Reading the interface between a nanobody and a bacterial glycosyl transferase

The starting design is a 123-residue nanobody that lies across a helix and a neighbouring strand of a bacterial family 2 glycosyl transferase.

Target: MPHISIGVPFHNVEEYLPQCLESIIDQTFTDFEVIMVDDGSTDGSFEICQKYVAKDSRFKLFYQENGGVAKARNNCLRHMTGDFITWIDSDD

Starting binder: QVQLQESGGGLVQPGGSLRLSCAASGDFDSIFAVGWYRQAPGHQRELVAVKRRGRPPYYTESVKGRFTISRDNARKMVYLQMNSLKPEDTAVYYCNAMLPLDEGSTYPGNFYWGQGTQVTVSS

Backbone model:
Amino acid sequence: MPHISIGVPFHNVEEYLPQCLESIIDQTFTDFEVIMVDDGSTDGSFEICQKYVAKDSRFKLFYQENGGVAKARNNCLRHMTGDFITWIDSDD
Amino acid sequence: QVQLQESGGGLVQPGGSLRLSCAASGDFDSIFAVGWYRQAPGHQRELVAVKRRGRPPYYTESVKGRFTISRDNARKMVYLQMNSLKPEDTAVYYCNAMLPLDEGSTYPGNFYWGQGTQVTVSS
Repeated sequence: MPHISIGVPFHNVEEYLPQCLESIIDQTFTDFEVIMVDDGSTDGSFEICQKYVAKDSRFKLFYQENGGVAKARNNCLRHMTGDFITWIDSDD
Repeated sequence: QVQLQESGGGLVQPGGSLRLSCAASGDFDSIFAVGWYRQAPGHQRELVAVKRRGRPPYYTESVKGRFTISRDNARKMVYLQMNSLKPEDTAVYYCNAMLPLDEGSTYPGNFYWGQGTQVTVSS
């Protein structure tokens, strides 16, 4: 069970995702999980995330029909197992 | 939920072709994305191809132009046509499916895997 759960709700952020996800991998602390929820992206965002799921078991990817950031955050929360929660949001 | 079973792997010469099949049972019509992954001994599992609603198929660079992913809804099948095979394509190939999250579901897997089929390319 990971210590930290990192939530990554996203929608149409293919330009920023590689750099975001690589920075997570590069963290000094490694006892984490990444819960990614695609909020109905129409760009390449989903496929970018799929690459990380394939190579690193700490990354989990889920999909929802476009329902907004609040729904995506709630779906991240439903799948988190860590002691502490943090968020990465492309809109911030 | 969905169960997946791959077939069609085998031994083939360089330059040859194989078609992998993935039979699905369960809620096939709800599948959002289908994919193929592969893993060679001593290597990480890598994404080979994925096809999702509303987007053209994605292919990893080393297979572009040689492999084609397709989905047959009537037969509940996913295929990977592999042409111009190279020794570097030798791996266990896994079929994959993802369903959208439904309301209230905390089901642990909306991301389903087959058991894999071996592809060996050697002269």

Residues are numbered sequentially along each chain, without an antibody numbering scheme. The binder's CDR1 (F32, A33) rests on target F46, CDR2 (R52, R55, Y58) meets the polar stretch from target S41 to K51, and CDR3 (M98, P100, L101) covers target L61, F62 and Y63.

All structures and outcomes here are computed predictions, not measurements. Each variant is built on and compared with the reference, the best design so far. Mutations always refer to the binder, and because they come in groups, explanations are inferences.

1. Problem: In the binder, F32 packs against target F46 and Y63, and M98 against target F46 and L61. What happens to binding with F32L and M98F? Solution: Predicted binding improves greatly, and this variant becomes the reference. L32 keeps both partners, while F98 adds target F62 and Y63. A rigid ring plausibly fills this aromatic patch better than methionine, though F32L may contribute.

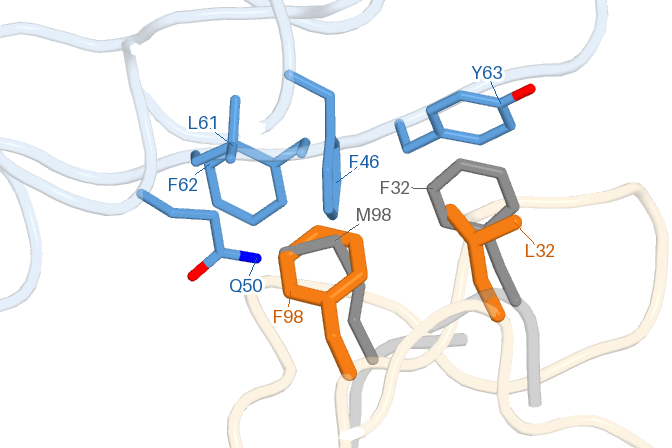
M98F and F32L beside target F46, L61, F62 and Y63, with old side chains gray, new ones orange and target residues blue. Throughout, dashed lines are the polar contacts of just the one model drawn; the text follows the consensus of the predictions, so the two can differ.

2. Problem: R55 hydrogen-bonds to the target T42 backbone and touches D43; L101 lies against target F62, Y63, N75 and H79; F111 meets target Q50 and V53. Do R55L, L101I and F111E weaken the interaction? Solution: No, it is predicted to tighten, and all three carry forward. I101 preserves its packing and a backbone hydrogen bond with target Y63, while L55 and E111 only graze the target. These contacts do not explain the gain.

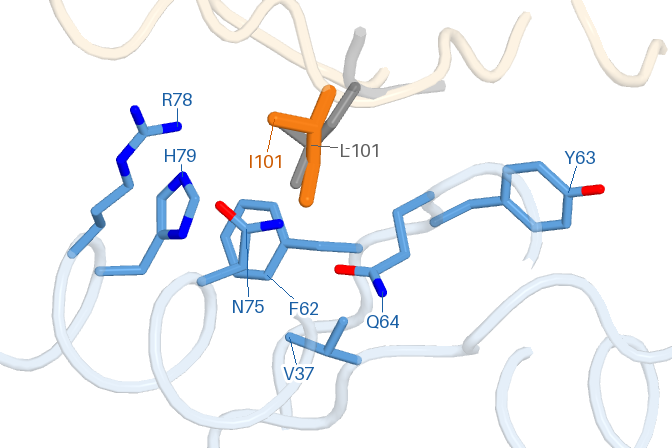
L101I among target F62, Y63, N75 and H79.

3. Problem: R52 hydrogen-bonds to the backbone of target S41 and D43, leans on F46 and forms a salt bridge with E47; binder F98 occupies the aromatic patch. Judge the R52S, F98Q variant: does binding drop? Solution: Yes, predicted binding drops sharply, leaving no reliable pose. Serine lacks arginine's reach and charge, and polar glutamine probably suits the hydrophobic patch poorly.

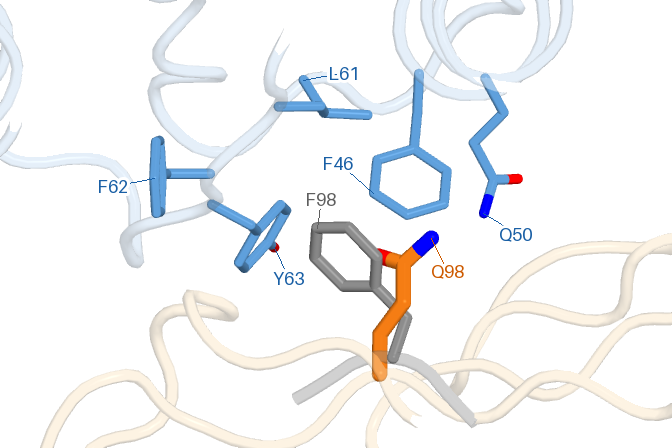
F98Q near target F46, L61, F62 and Y63, with the variant overlaid on the earlier pose.

4. Problem: L32 contacts target F46 and Y63, R52 binds the target's S41 to E47 stretch, and Y107 in CDR3 brushes target F62 and H79. How does binding respond to L32M, R52K and Y107H? Solution: It probably deteriorates greatly. M32 loses target F46, K52 loses the D43 hydrogen bond and E47 salt bridge, and H107 only skims H79. Lysine's single amino group seems unable to replace arginine's branched set of hydrogen-bond donors.

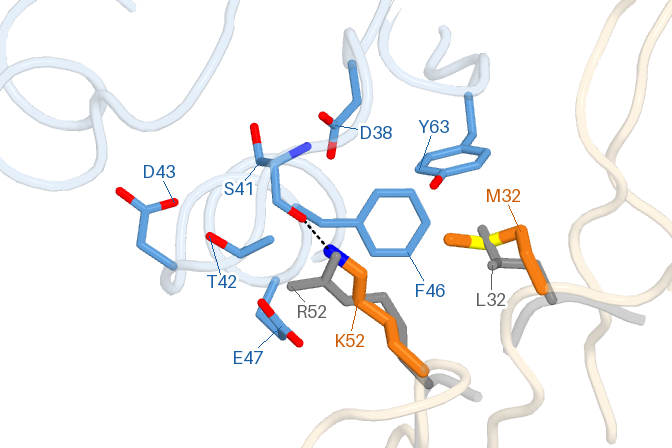
R52K and L32M near target S41, D43, F46, E47 and Y63.

5. Problem: L55 grazes target T42, F98 fills the aromatic patch, and E103 in CDR3 pairs with target K71. Do L55F, F98W and E103D weaken the interaction? Solution: Yes, the predicted weakening is large. F55 packs against target T42, but W98 trades F62 and Y63 for Q50, and D103 loses the salt bridge. Tryptophan may be too bulky and aspartate too short.

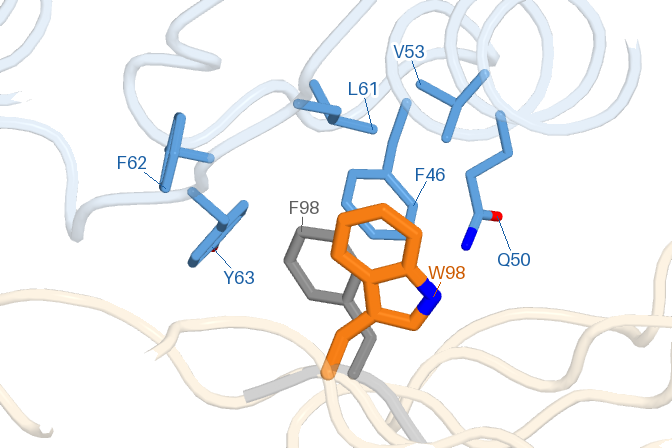
F98W among target F46, Q50, L61, F62 and Y63.

6. Problem: L32 sits against target F46 and Y63, while P56 in CDR2 and P108 in CDR3 make no stable contact. With L32Y, P56S and P108R, does binding drop? Solution: No, predicted binding climbs, making this the reference. Y32 keeps the same partners, S56 and R108 stay off the target, and binder L47 and L55 gain packing on target E47 and T42. Tyrosine may fit the aromatic neighbours better, or removing prolines may let the loops settle.

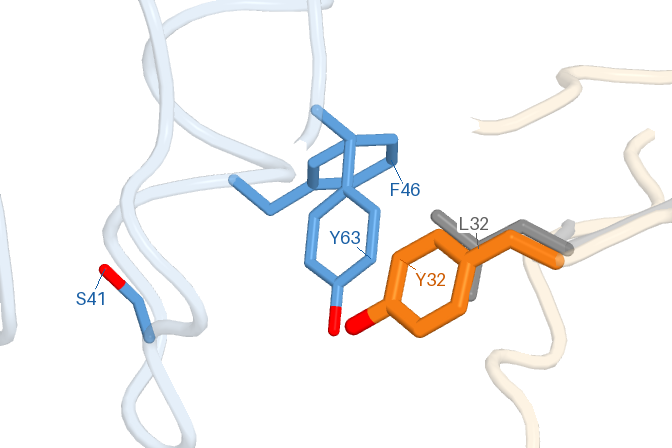
L32Y beside target S41, F46 and Y63.

7. Problem: R52 holds its polar network, F98 touches four hydrophobic target residues, and S105 in CDR3 skims target R78. What happens to binding with R52K, F98L and S105D? Solution: It probably deteriorates greatly. K52 keeps the salt bridge this time but misses target S41, L98 reaches only F46, and D105 still just skims R78. Keeping the charge and hydrophobicity apparently cannot make up for lost shape.

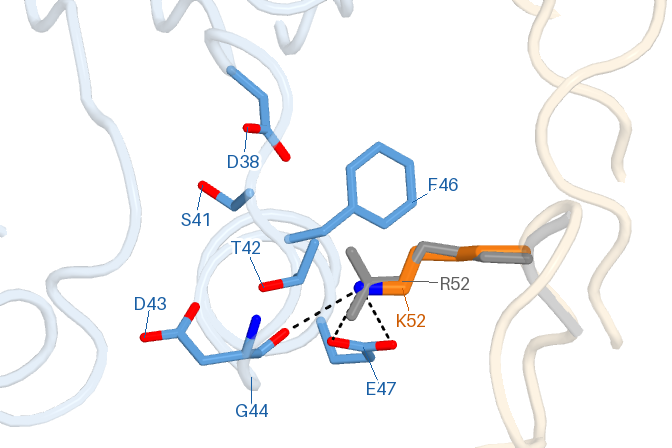
R52K near target S41, D43, F46 and E47.

8. Problem: R52 pairs with target E47, Y107 rests on target H79, and N110 in CDR3 hydrogen-bonds to the target L61 backbone and touches F62. Do R52E, Y107R and N110R weaken the interaction? Solution: Yes, severely in the prediction, and no dependable pose emerges. E52 would face acidic target D43 and E47, so repulsion is plausible, though either new arginine could also interfere.

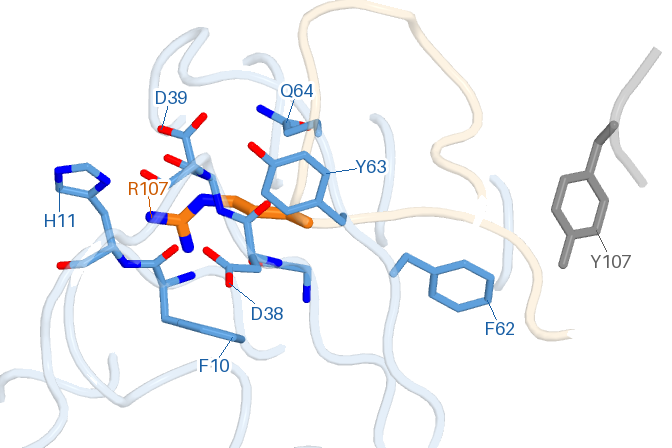
Y107R with target V37, F62 and Y63, the variant overlaid on the earlier pose.

9. Problem: R52 and N110 donate hydrogen bonds to the target backbone, and L55 packs against target T42. Judge R52F, L55A and N110W: does binding drop? Solution: Yes, predicted binding falls steeply and the binder's placement becomes uncertain. Phenylalanine offers neither hydrogen bonds nor charge, alanine shortens the reach, and tryptophan may crowd the strand.

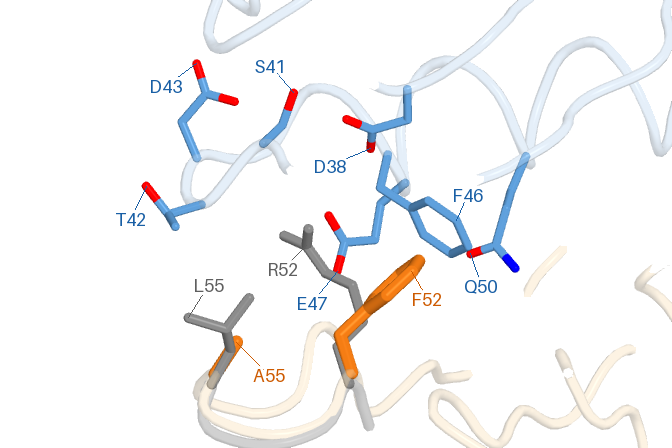
R52F and L55A near target S41, T42, D43 and E47, with the variant overlaid on the earlier pose.

10. Problem: L55 touches target T42, P100 target Y63, and N110 target L61 and F62. How does binding respond to L55Y, P100F and N110Y? Solution: It probably deteriorates greatly. Y55 keeps target T42 and F100 spreads over the aromatic patch, but the pose shifts, Y110 disengages and binder Y32 loses target Y63. An extra ring may displace the binder from an already occupied patch.

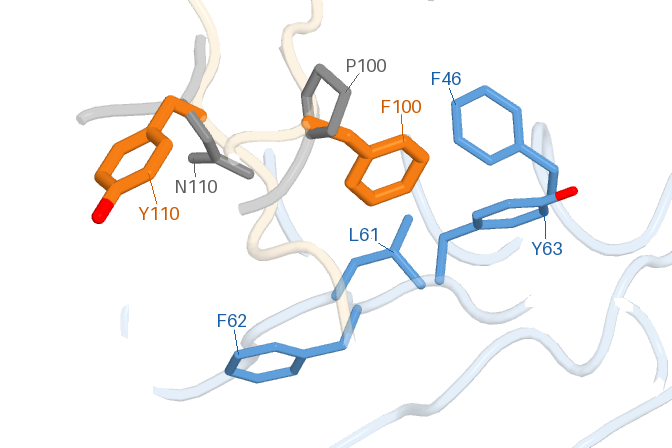
P100F and N110Y by target F46, L61, F62 and Y63, with the old binder overlaid on the new pose.

11. Problem: Y32 contacts target F46 and Y63, L55 target T42, and D102 in CDR3 grazes target R78. Do Y32F, L55I and D102L weaken the interaction? Solution: Yes, the predicted loss is large. F32 and I55 keep their partners, L102 makes no stable contact, and framework Y37 and Q44 lose contacts with target A54 and K55. These modest changes do not clearly explain so large a fall.

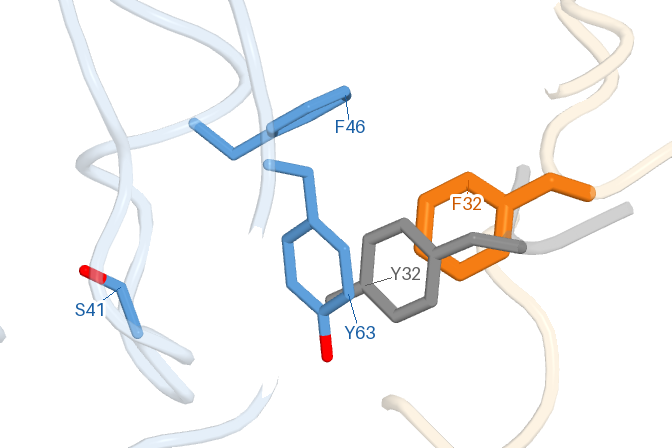
Y32F beside target S41, F46 and Y63.

12. Problem: Y32 rests on target F46 and Y63, L55 on target T42, and Y107 on target H79. With Y32H, L55R and Y107D, does binding drop? Solution: Yes, predicted binding drops sharply. R55 gains a hydrogen bond to the target T42 backbone and a salt bridge with E47, but H32 loses F46, D107 only brushes H79, and binder Y58 lets go of target K51. The new polar contacts apparently cannot offset these losses.

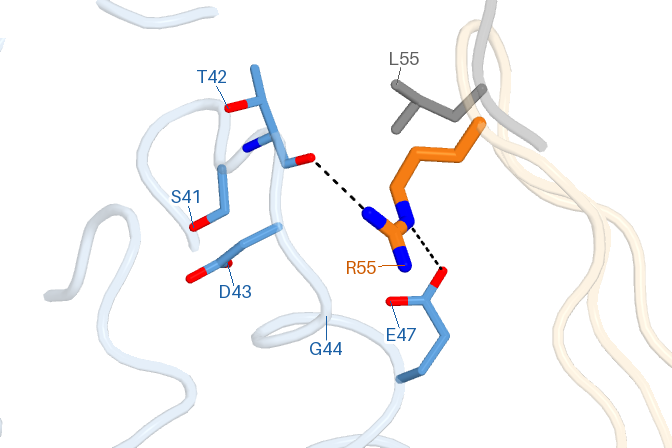
L55R near target T42, D43 and E47.

13. Problem: A33 packs against target F46, L55 against T42, and Y58 against E47 and K51, also hydrogen-bonding to the latter. What happens to binding with A33E, L55G and Y58N? Solution: It probably deteriorates greatly, with no trustworthy pose. Glutamate would press a charge against a hydrophobic ring, while glycine and asparagine remove packing surface.

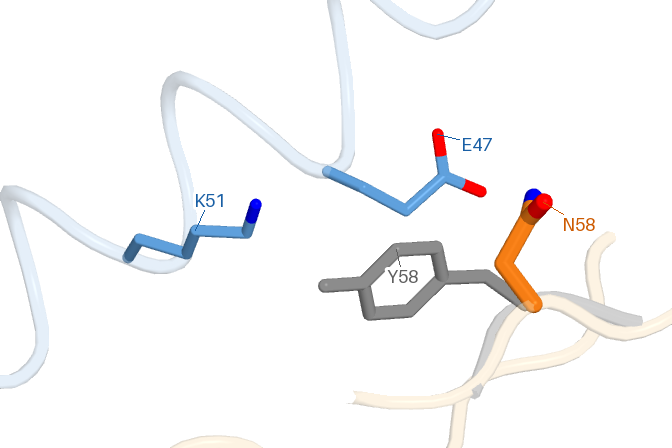
Y58N near target E47 and K51, with the variant overlaid on the earlier pose.

14. Problem: Y32 and A33 share target F46, Y32 also meets Y63, and D102 grazes target R78. Do Y32L, A33P and D102T weaken the interaction? Solution: Yes, it is predicted to weaken greatly. P33 touches target F46 and Y63, but L32 and T102 disengage, and binder F98, E103 and N110 each lose a contact. Since L32 packed well earlier, proline may be distorting CDR1.

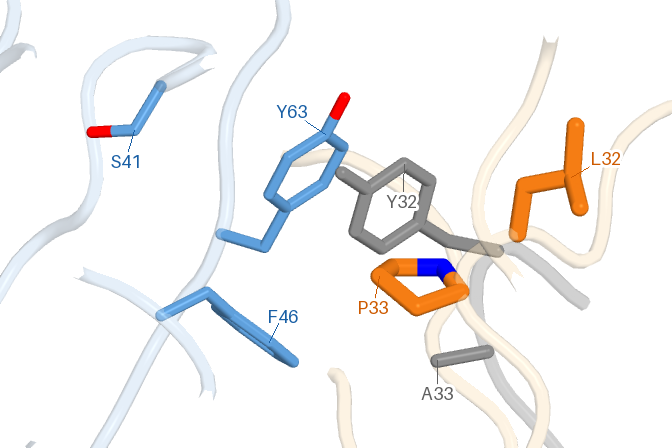
A33P and Y32L beside target F46 and Y63.

15. Problem: Y58 lies against target E47 and K51, F98 fills the aromatic patch, and E111 skims target V53. Judge Y58L, F98I and E111L: does binding drop? Solution: Yes, predicted binding falls steeply. L58 loses target K51, I98 retains only F46, and L111 still just skims V53. The aliphatic side chains seem to lack the reach of the rings they replace.

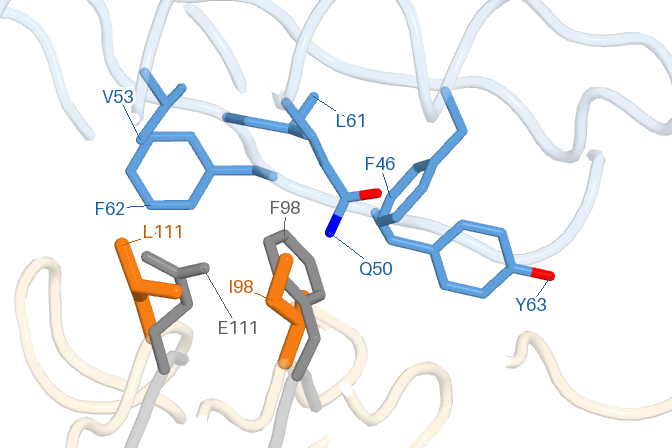
F98I and E111L with target F46, V53, L61, F62 and Y63.

16. Problem: Y32 and A33 lie against target F46, Y32 also against Y63, and L55 against target T42. How does binding respond to Y32N, A33T and L55F? Solution: It probably deteriorates greatly, and no reliable pose is found. Asparagine and threonine may be too polar for the aromatic patch, although F55 could share the blame.

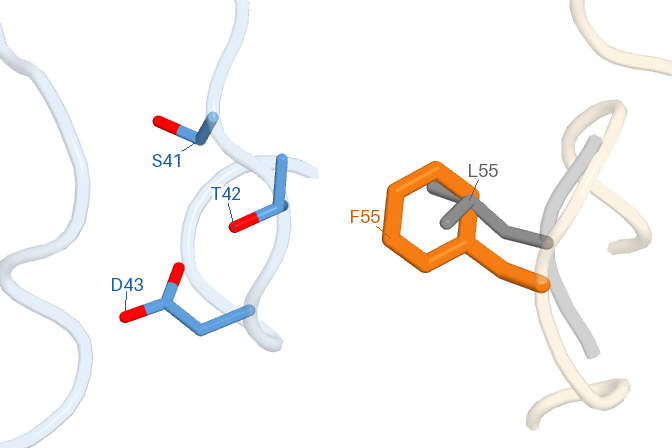
L55F near target S41, T42 and D43.

The best design overall is variant 6, with a confidently modelled interface and far better predicted binding than the start. It carries F32Y, R55L, P56S, M98F, L101I, P108R and F111E.

Final binder: QVQLQESGGGLVQPGGSLRLSCAASGDFDSIYAVGWYRQAPGHQRELVAVKRRGLSPYYTESVKGRFTISRDNARKMVYLQMNSLKPEDTAVYYCNAFLPIDEGSTYRGNEYWGQGTQVTVSS

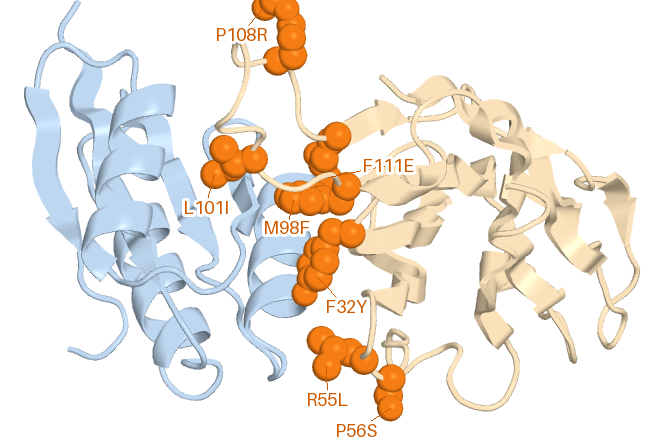
The final complex, with the target pale blue, the binder pale orange and side chains that differ from the start as orange spheres.

The predictions favor a binder that covers the target's F46, L61, F62 and Y63 with phenylalanine at 98, supported by tyrosine at 32, a small alanine at 33 and proline at 100. They favor arginine at 52 for the target's S41 and D43 backbone and E47, with binder L55 against target T42 and Y58 against E47 and K51. In CDR3, binder I101 and N110 hydrogen-bond to the target strand, E103 reaches target K71, and Y107 rests on target H79.

Every variant that replaces R52 or F98, even conservatively, is predicted to bind far worse, though none isolates either change. The predictions also discourage polar or charged replacements against the aromatic patch, extra bulk there, and shortening the side chains that reach target K51 and K71.